# Exploring a nanobody's interface with PNO1

The target is the eukaryotic pre-rRNA-processing protein PNO1.

Target sequence: MALIRLDDLFFETFETKDVRTLHGDNLSRAIGRIVGKDGRTRHAIENASRTRIVVADCKIHILGGFANIRIARDAICSLILGASPGKVYTKLRTIASRQKERF

Starting nanobody, numbered sequentially along its chain: QVQLQESGGGLVMTGGSLRLSCAVSGRTLDDIAVAWFRQAPGKEREFVSGMIAVIDFTYSADSVKDRFTISRDKTKNTVYLQMNSLKPEDTAVYYCAARLNGPVPRPPFSDDMDYWGQGTQVTVSS

Predicted structure:
């Protein structure tokens, strides 16, 4: 009898500098956009992408399914590149709607 | 590179407890997934318990999940395996292993891990 192996989970770490070189206030603002007030932006990304995200020392750690990590990473990269949280939320809703249609 | 050093093994009676330590150097626990494996004489290495410390994610083999607990101390960059209610079947060399970014298979196999410690012997007597 073969062992059942779950291979649906991935762990990814990247730094903000891997996306865009930022200094001083611009770096602080990018980190602030990713986390949001009281962590709201990070939580919204986690919920929409079904991932767990930790932001620490300009590093982003993501645990989740392969496709879901891509969704979360793309959202975070958009925020680092200057997109507003509202624009990111709209894109996340669109992606979630398309996933439901596929069953 | 990542270096792993196990300690805390020894001889213990059935029903007893031991705590194994895995001291990690070269990388912070935040950047790696750590897993304990064990190898009994004549058997292949098998997964015991693992964690991704930065995210507080843990997972254990069904055979030990009620008796063994994985934990860590970030300030010492060390992962622990608390082994309670030990049985003779738990007798093995216990290895600490680490994996960088990528898949988190459950259970992982030995060839999924990037770095290994040298192992610590646990012997459970009747």

All structures and effects described here come from computation, not experiment.

## CDR2 and the CDR3 loop

Q: The binder's Tyr59, in CDR2, and Asp111, in CDR3, make no steady target contact. Do Y59W and D111L together weaken the interaction?

A: No, it is predicted to tighten, and both changes carry forward. Binder Trp59 and Phe57 now rest against target Leu6, while Leu111 finds no steady partner and some packing is lost elsewhere. Covering the nonpolar leucine may help, but this step cannot separate the two changes.

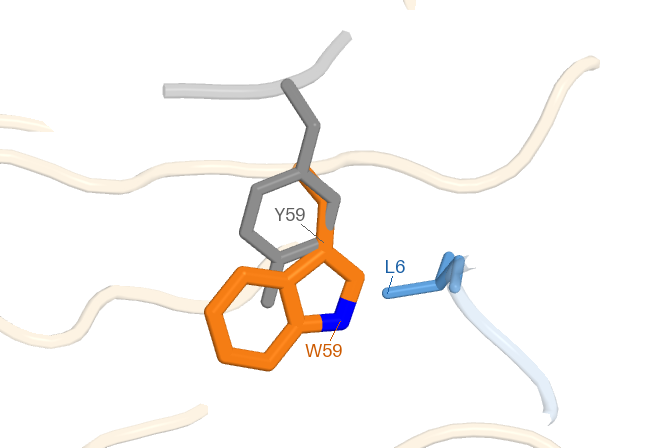
Y59W is shown beside target Leu6, with the old side chain gray, the new one orange and the target blue. Dashes in these pictures mark polar contacts in a single prediction; the description keeps to bonds found in a majority of the models.

Q: In CDR3, Asn101 hydrogen-bonds to the backbone of target Thr13, and Pro103 lies against target Phe10. Might the N101D and P103T variant bind more poorly?

A: Yes, much poorer binding is expected. No reliable pose emerges, so contacts cannot explain the loss.

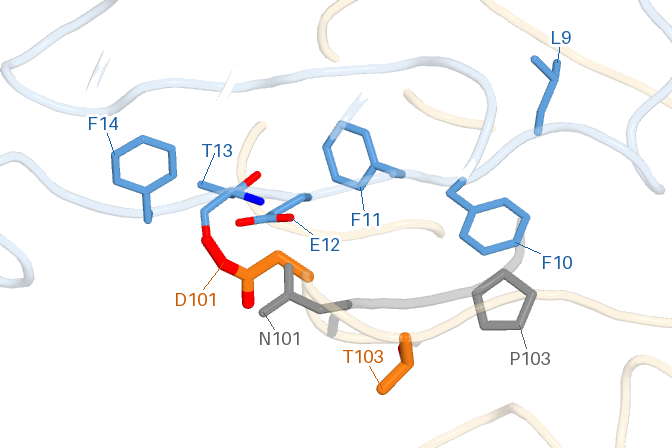
N101D and P103T are shown with target Leu9 through Phe14.

Q: True or false: N101D with P103R, replacing the same partners of target Thr13 and Phe10, would boost affinity.

A: False; predicted affinity falls sharply, again without a dependable pose. Either new charge, or the loss of proline's rigidity, could be responsible.

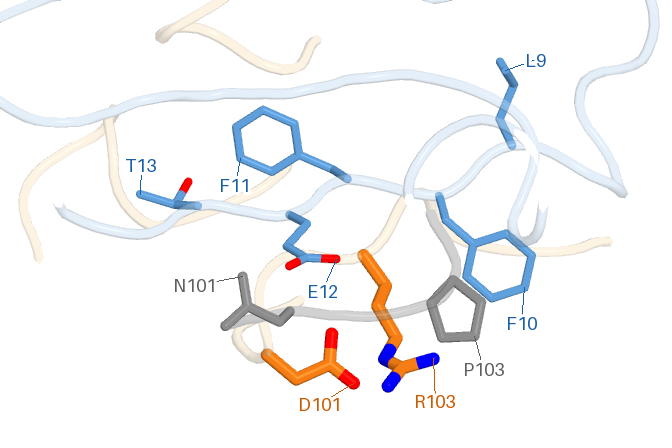
N101D and P103R are shown with target Leu9 through Thr13.

## Around target Phe10, Phe11 and His61

Q: Asp30 in CDR1 grazes target Phe11 and His61, while binder Pro103 meets target Phe10. Is the binder improved by D30E with P103I?

A: It appears not; predicted binding worsens. The variant cannot be placed with confidence, which leaves the cause open.

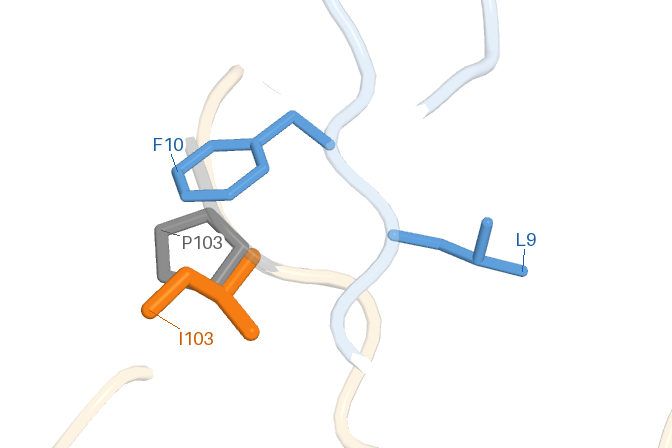
P103I is shown with target Leu9 and Phe10.

Q: What is the call on D30E alone, at that light contact with target Phe11 and His61: keep, cut or indifferent?

A: Indifferent; computed binding is flat, and Asp30 stays. The longer Glu30 only brushes target His61. This points to P103I as the likelier liability in the previous step.

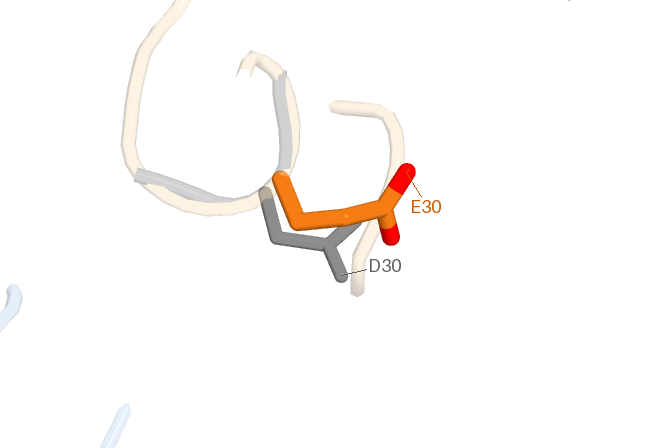
D30E is shown with no target residue near enough to draw.

Q: Asp31 in CDR1 forms a salt bridge with target Lys59, and Ile55 in CDR2 nestles against target Phe11, Arg52 and Leu63. Do D31N and I55A weaken the interaction?

A: Yes, the modelled interaction weakens. Asn31 only skims target Phe11, Thr13, Lys59 and His61, while Ala55 makes a backbone hydrogen bond to target Arg52. Losing the charge pair, the nonpolar bulk or both probably explains the decline.

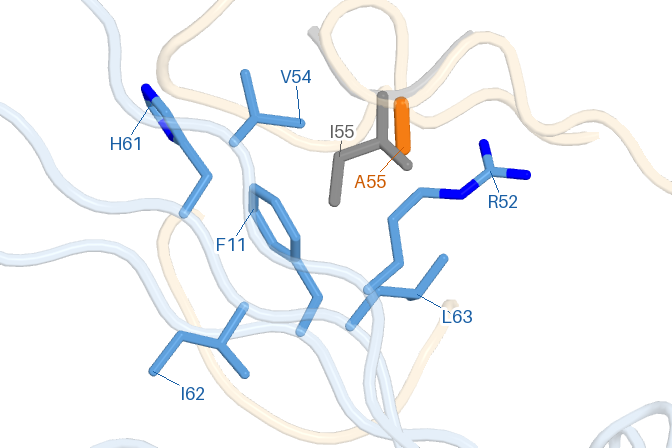
I55A is shown among target residues including Phe11, Arg52 and Leu63.

## Near target Thr13 and Leu6

Q: Binder Asn101 hydrogen-bonds to the backbone of target Thr13. Might the N101S variant bind more poorly?

A: No; similar binding is expected, and the change is not adopted. Ser101 lightly touches target Phe11 and Glu12, and binder Phe57 gains contact with target Leu3. The asparagine's hydrogen bond seems dispensable.

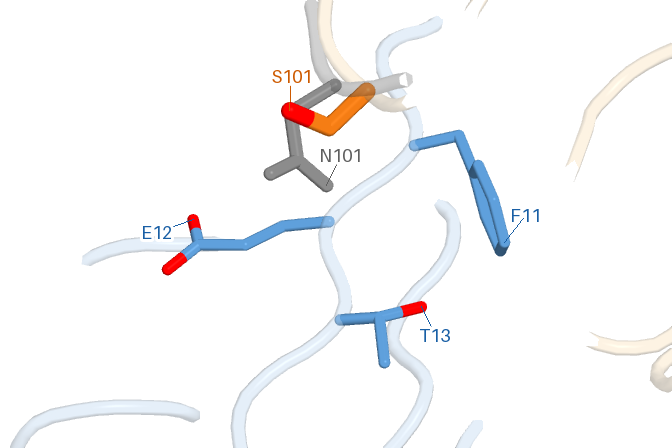
N101S is shown with target Phe11, Glu12 and Thr13.

Q: True or false: N101P, replacing that same hydrogen-bond partner of target Thr13, would boost affinity.

A: True, predicted affinity rises greatly, and N101P joins Y59W and D111L in the best design so far. Pro101 sits against target Thr13, and the pose shifts.

Binder Gly102 moves its backbone hydrogen bond from target Phe11 to Thr13, and the backbone of binder Arg106 now pairs with target Phe11. Framework Phe47 reaches target Leu6, and binder Ile55 regains target Ile62. However, binder Val54 leaves target Phe11, binder Phe57 leaves target Leu6, and binder Arg27 approaches the like-charged target Lys59.

Since serine makes little difference here, the gain plausibly comes from proline's ring restricting the loop to a shape that suits the target's strand.

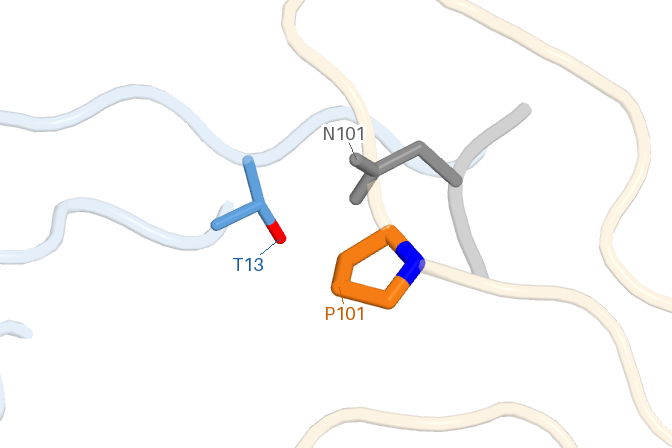
N101P is shown beside target Thr13, with the old binder laid onto the new pose.

Q: Trp59 in CDR2 leans on target Leu6. Is the binder improved by the reversion W59Y?

A: It appears not; predicted binding hardly changes, so Trp59 remains. Tyr59 also covers target Leu6, suggesting that either aromatic ring serves in this pose.

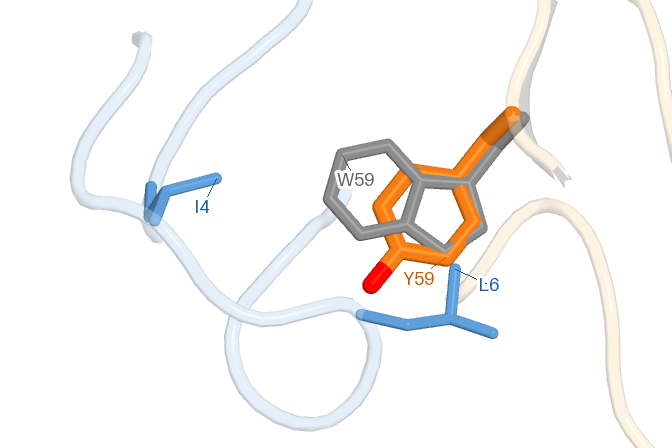
W59Y is shown with target Ile4 and Leu6.

Q: Gly102 in CDR3 pairs backbone to backbone with target Thr13. What is the call on G102L: keep, cut or indifferent?

A: Indifferent; modelled binding is level, and Gly102 stays. Leu102 preserves the hydrogen bond, and binder Pro103 settles against target Phe14. The larger side chain is probably tolerated because this contact runs through the main chain.

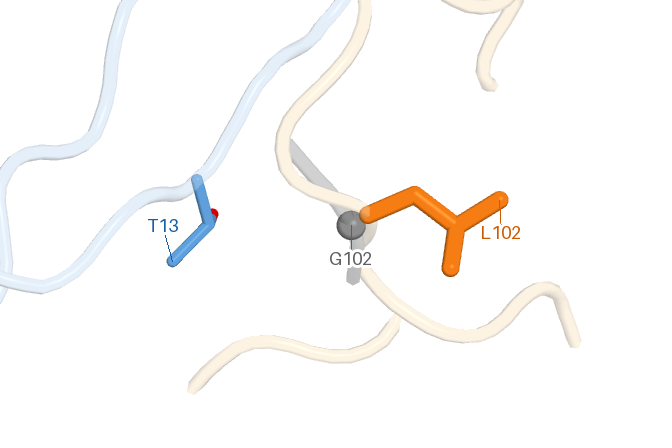
G102L is shown with target Thr13.

## The CDR3 prolines and the nonpolar surface

Q: Pro105 in CDR3 fits against target Phe10 and Glu12 on a strand, and Phe66 and Ile69 on a helix. Does P105Y weaken the interaction?

A: Yes, weaker binding is predicted. Tyr105 merely grazes target Phe10 and Phe66, although binder Pro108 gains contact with target Phe11. The site between strand and helix seems to suit a compact ring better than a large aromatic one.

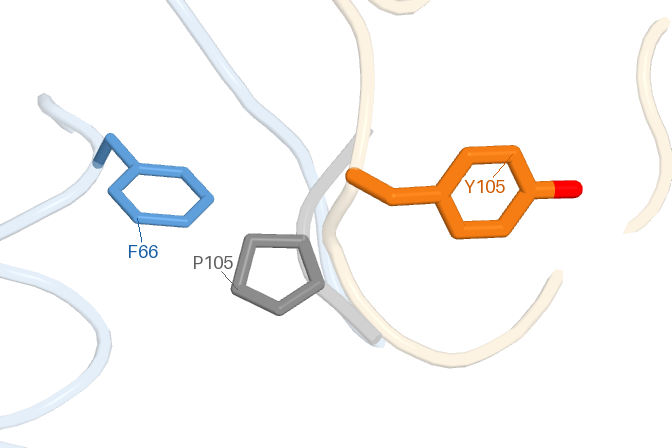
P105Y is shown beside target Phe66, with the old binder laid onto the new pose.

Q: Binder Gly102 bonds to the backbone of target Thr13, and Pro103 now brushes target Glu12, Thr13, Phe14 and Arg73. Might G102L with P103L bind more poorly?

A: Yes, poorer binding is expected. Leu103 presses against target Phe14 and Asp18, but Leu102 loses the backbone hydrogen bond. Because G102L alone is neutral, removing the proline may be what disturbs the pairing.

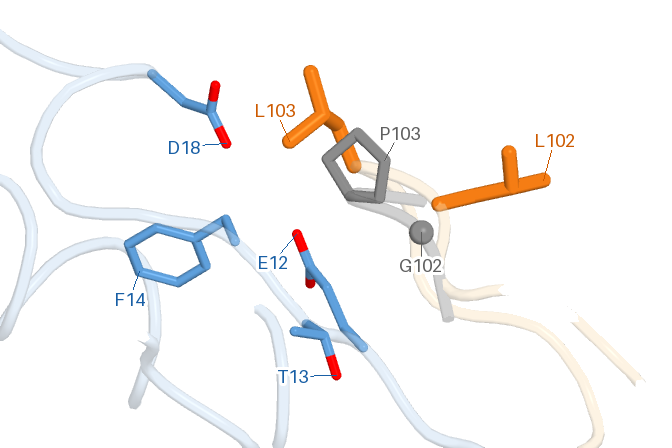
G102L and P103L are shown with target Glu12, Thr13, Phe14 and Asp18.

Q: Phe109 in CDR3 rests on target Leu6. True or false: F109T would boost affinity.

A: False; computed affinity drops steeply. Thr109 has no lasting target contact, the pose shifts, and binder Phe47 also loses target Leu6. New contacts with target Phe11 do not make up for this. Threonine is probably too small and polar to maintain the aromatic cluster around the leucine.

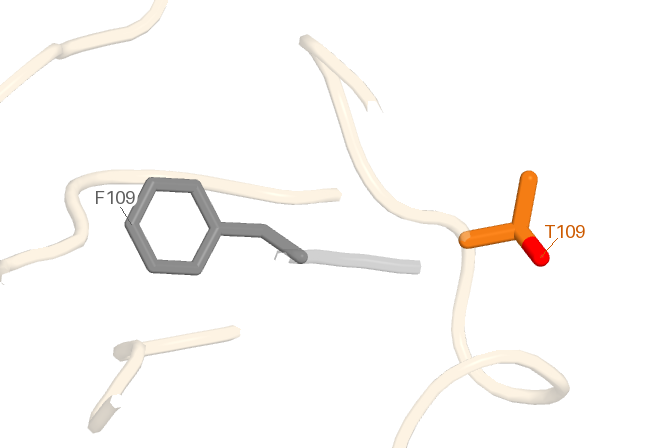
F109T is shown with the old binder laid onto the new pose and no target residue near enough to draw.

Q: Phe57 in CDR2 lies against target Leu9 and Leu63, while binder Pro103 skims target Glu12 through Phe14 and Arg73. Is the binder improved by F57Y with P103L?

A: It appears not; predicted binding worsens. Tyr57 keeps both leucine contacts, and Leu103 meets target Phe14. P103L is suspect because it also appears in an earlier weaker variant, but a cost from tyrosine's hydroxyl cannot be excluded.

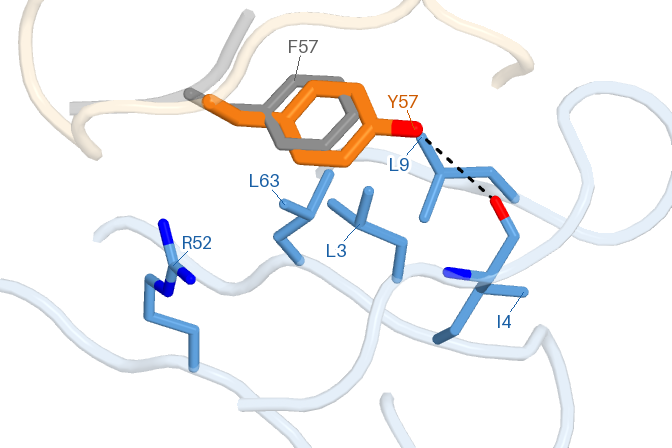
F57Y is shown among target residues including Leu9, Arg52 and Leu63.

Q: What is the call on P103R alone, replacing the proline that lightly touches target Glu12 through Phe14 and Arg73: keep, cut or indifferent?

A: Cut; predicted binding is far worse. There is no trustworthy pose to explain why. Still, variants carrying threonine, isoleucine, leucine or arginine here all fare worse, which suggests that proline matters for loop shape.

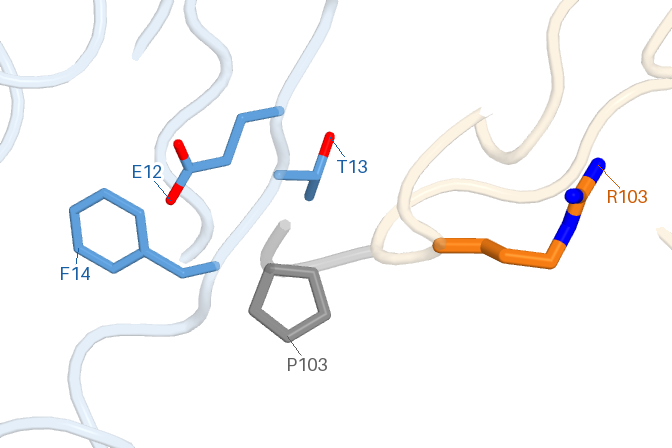
P103R is shown with target Glu12, Thr13 and Phe14, with the variant laid onto the earlier design's pose.

Q: Binder Pro105 contacts target Phe10, Glu12, Phe66 and Ile69, and its neighbour Arg106 pairs with the backbone of target Phe11. Do P105L and R106G weaken the interaction?

A: Yes, it is predicted to weaken. Leu105 retains packing only with target Glu12 and Phe66, and Gly106 loses the hydrogen bond. Both changes could loosen the loop, and their effects cannot be separated.

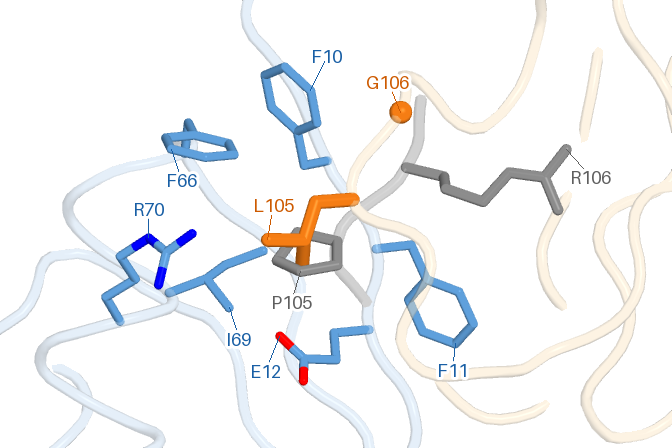
P105L and R106G are shown with target residues including Phe10, Phe11, Glu12 and Phe66.

## The whole interface

The best design overall carries Y59W, N101P and D111L, and is predicted to bind far better than the starting nanobody.

Final sequence: QVQLQESGGGLVMTGGSLRLSCAVSGRTLDDIAVAWFRQAPGKEREFVSGMIAVIDFTWSADSVKDRFTISRDKTKNTVYLQMNSLKPEDTAVYYCAARLPGPVPRPPFSLDMDYWGQGTQVTVSS

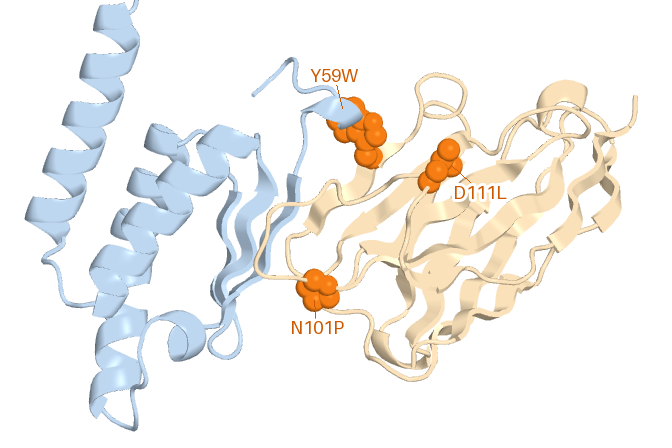
The final complex is shown with the target pale blue, the binder pale orange and the side chains that differ from the start as orange spheres.

The predictions favor a proline-rich CDR3 lying along the target's strand. Pro101 brings the clearest gain, Pro103 appears to support the loop, and compact Pro105 fits between strand and helix. Binder positions 102 and 106 supply backbone hydrogen bonds to target Thr13 and Phe11, with glycine or leucine acceptable at 102.

They also favor aromatic cover for target Leu6, from binder Phe109, Phe47 and either tryptophan or tyrosine at 59. In CDR2, nonpolar Ile52, Val54, Ile55 and Phe57 cover the surface around target Leu9, Phe11, His61 and Leu63, while acidic Asp31 in CDR1 pairs with target Lys59.

The predictions argue against replacing binder Pro103 or Pro105, putting a small polar residue at 109, or giving up the charge at 31 together with the bulk at 55.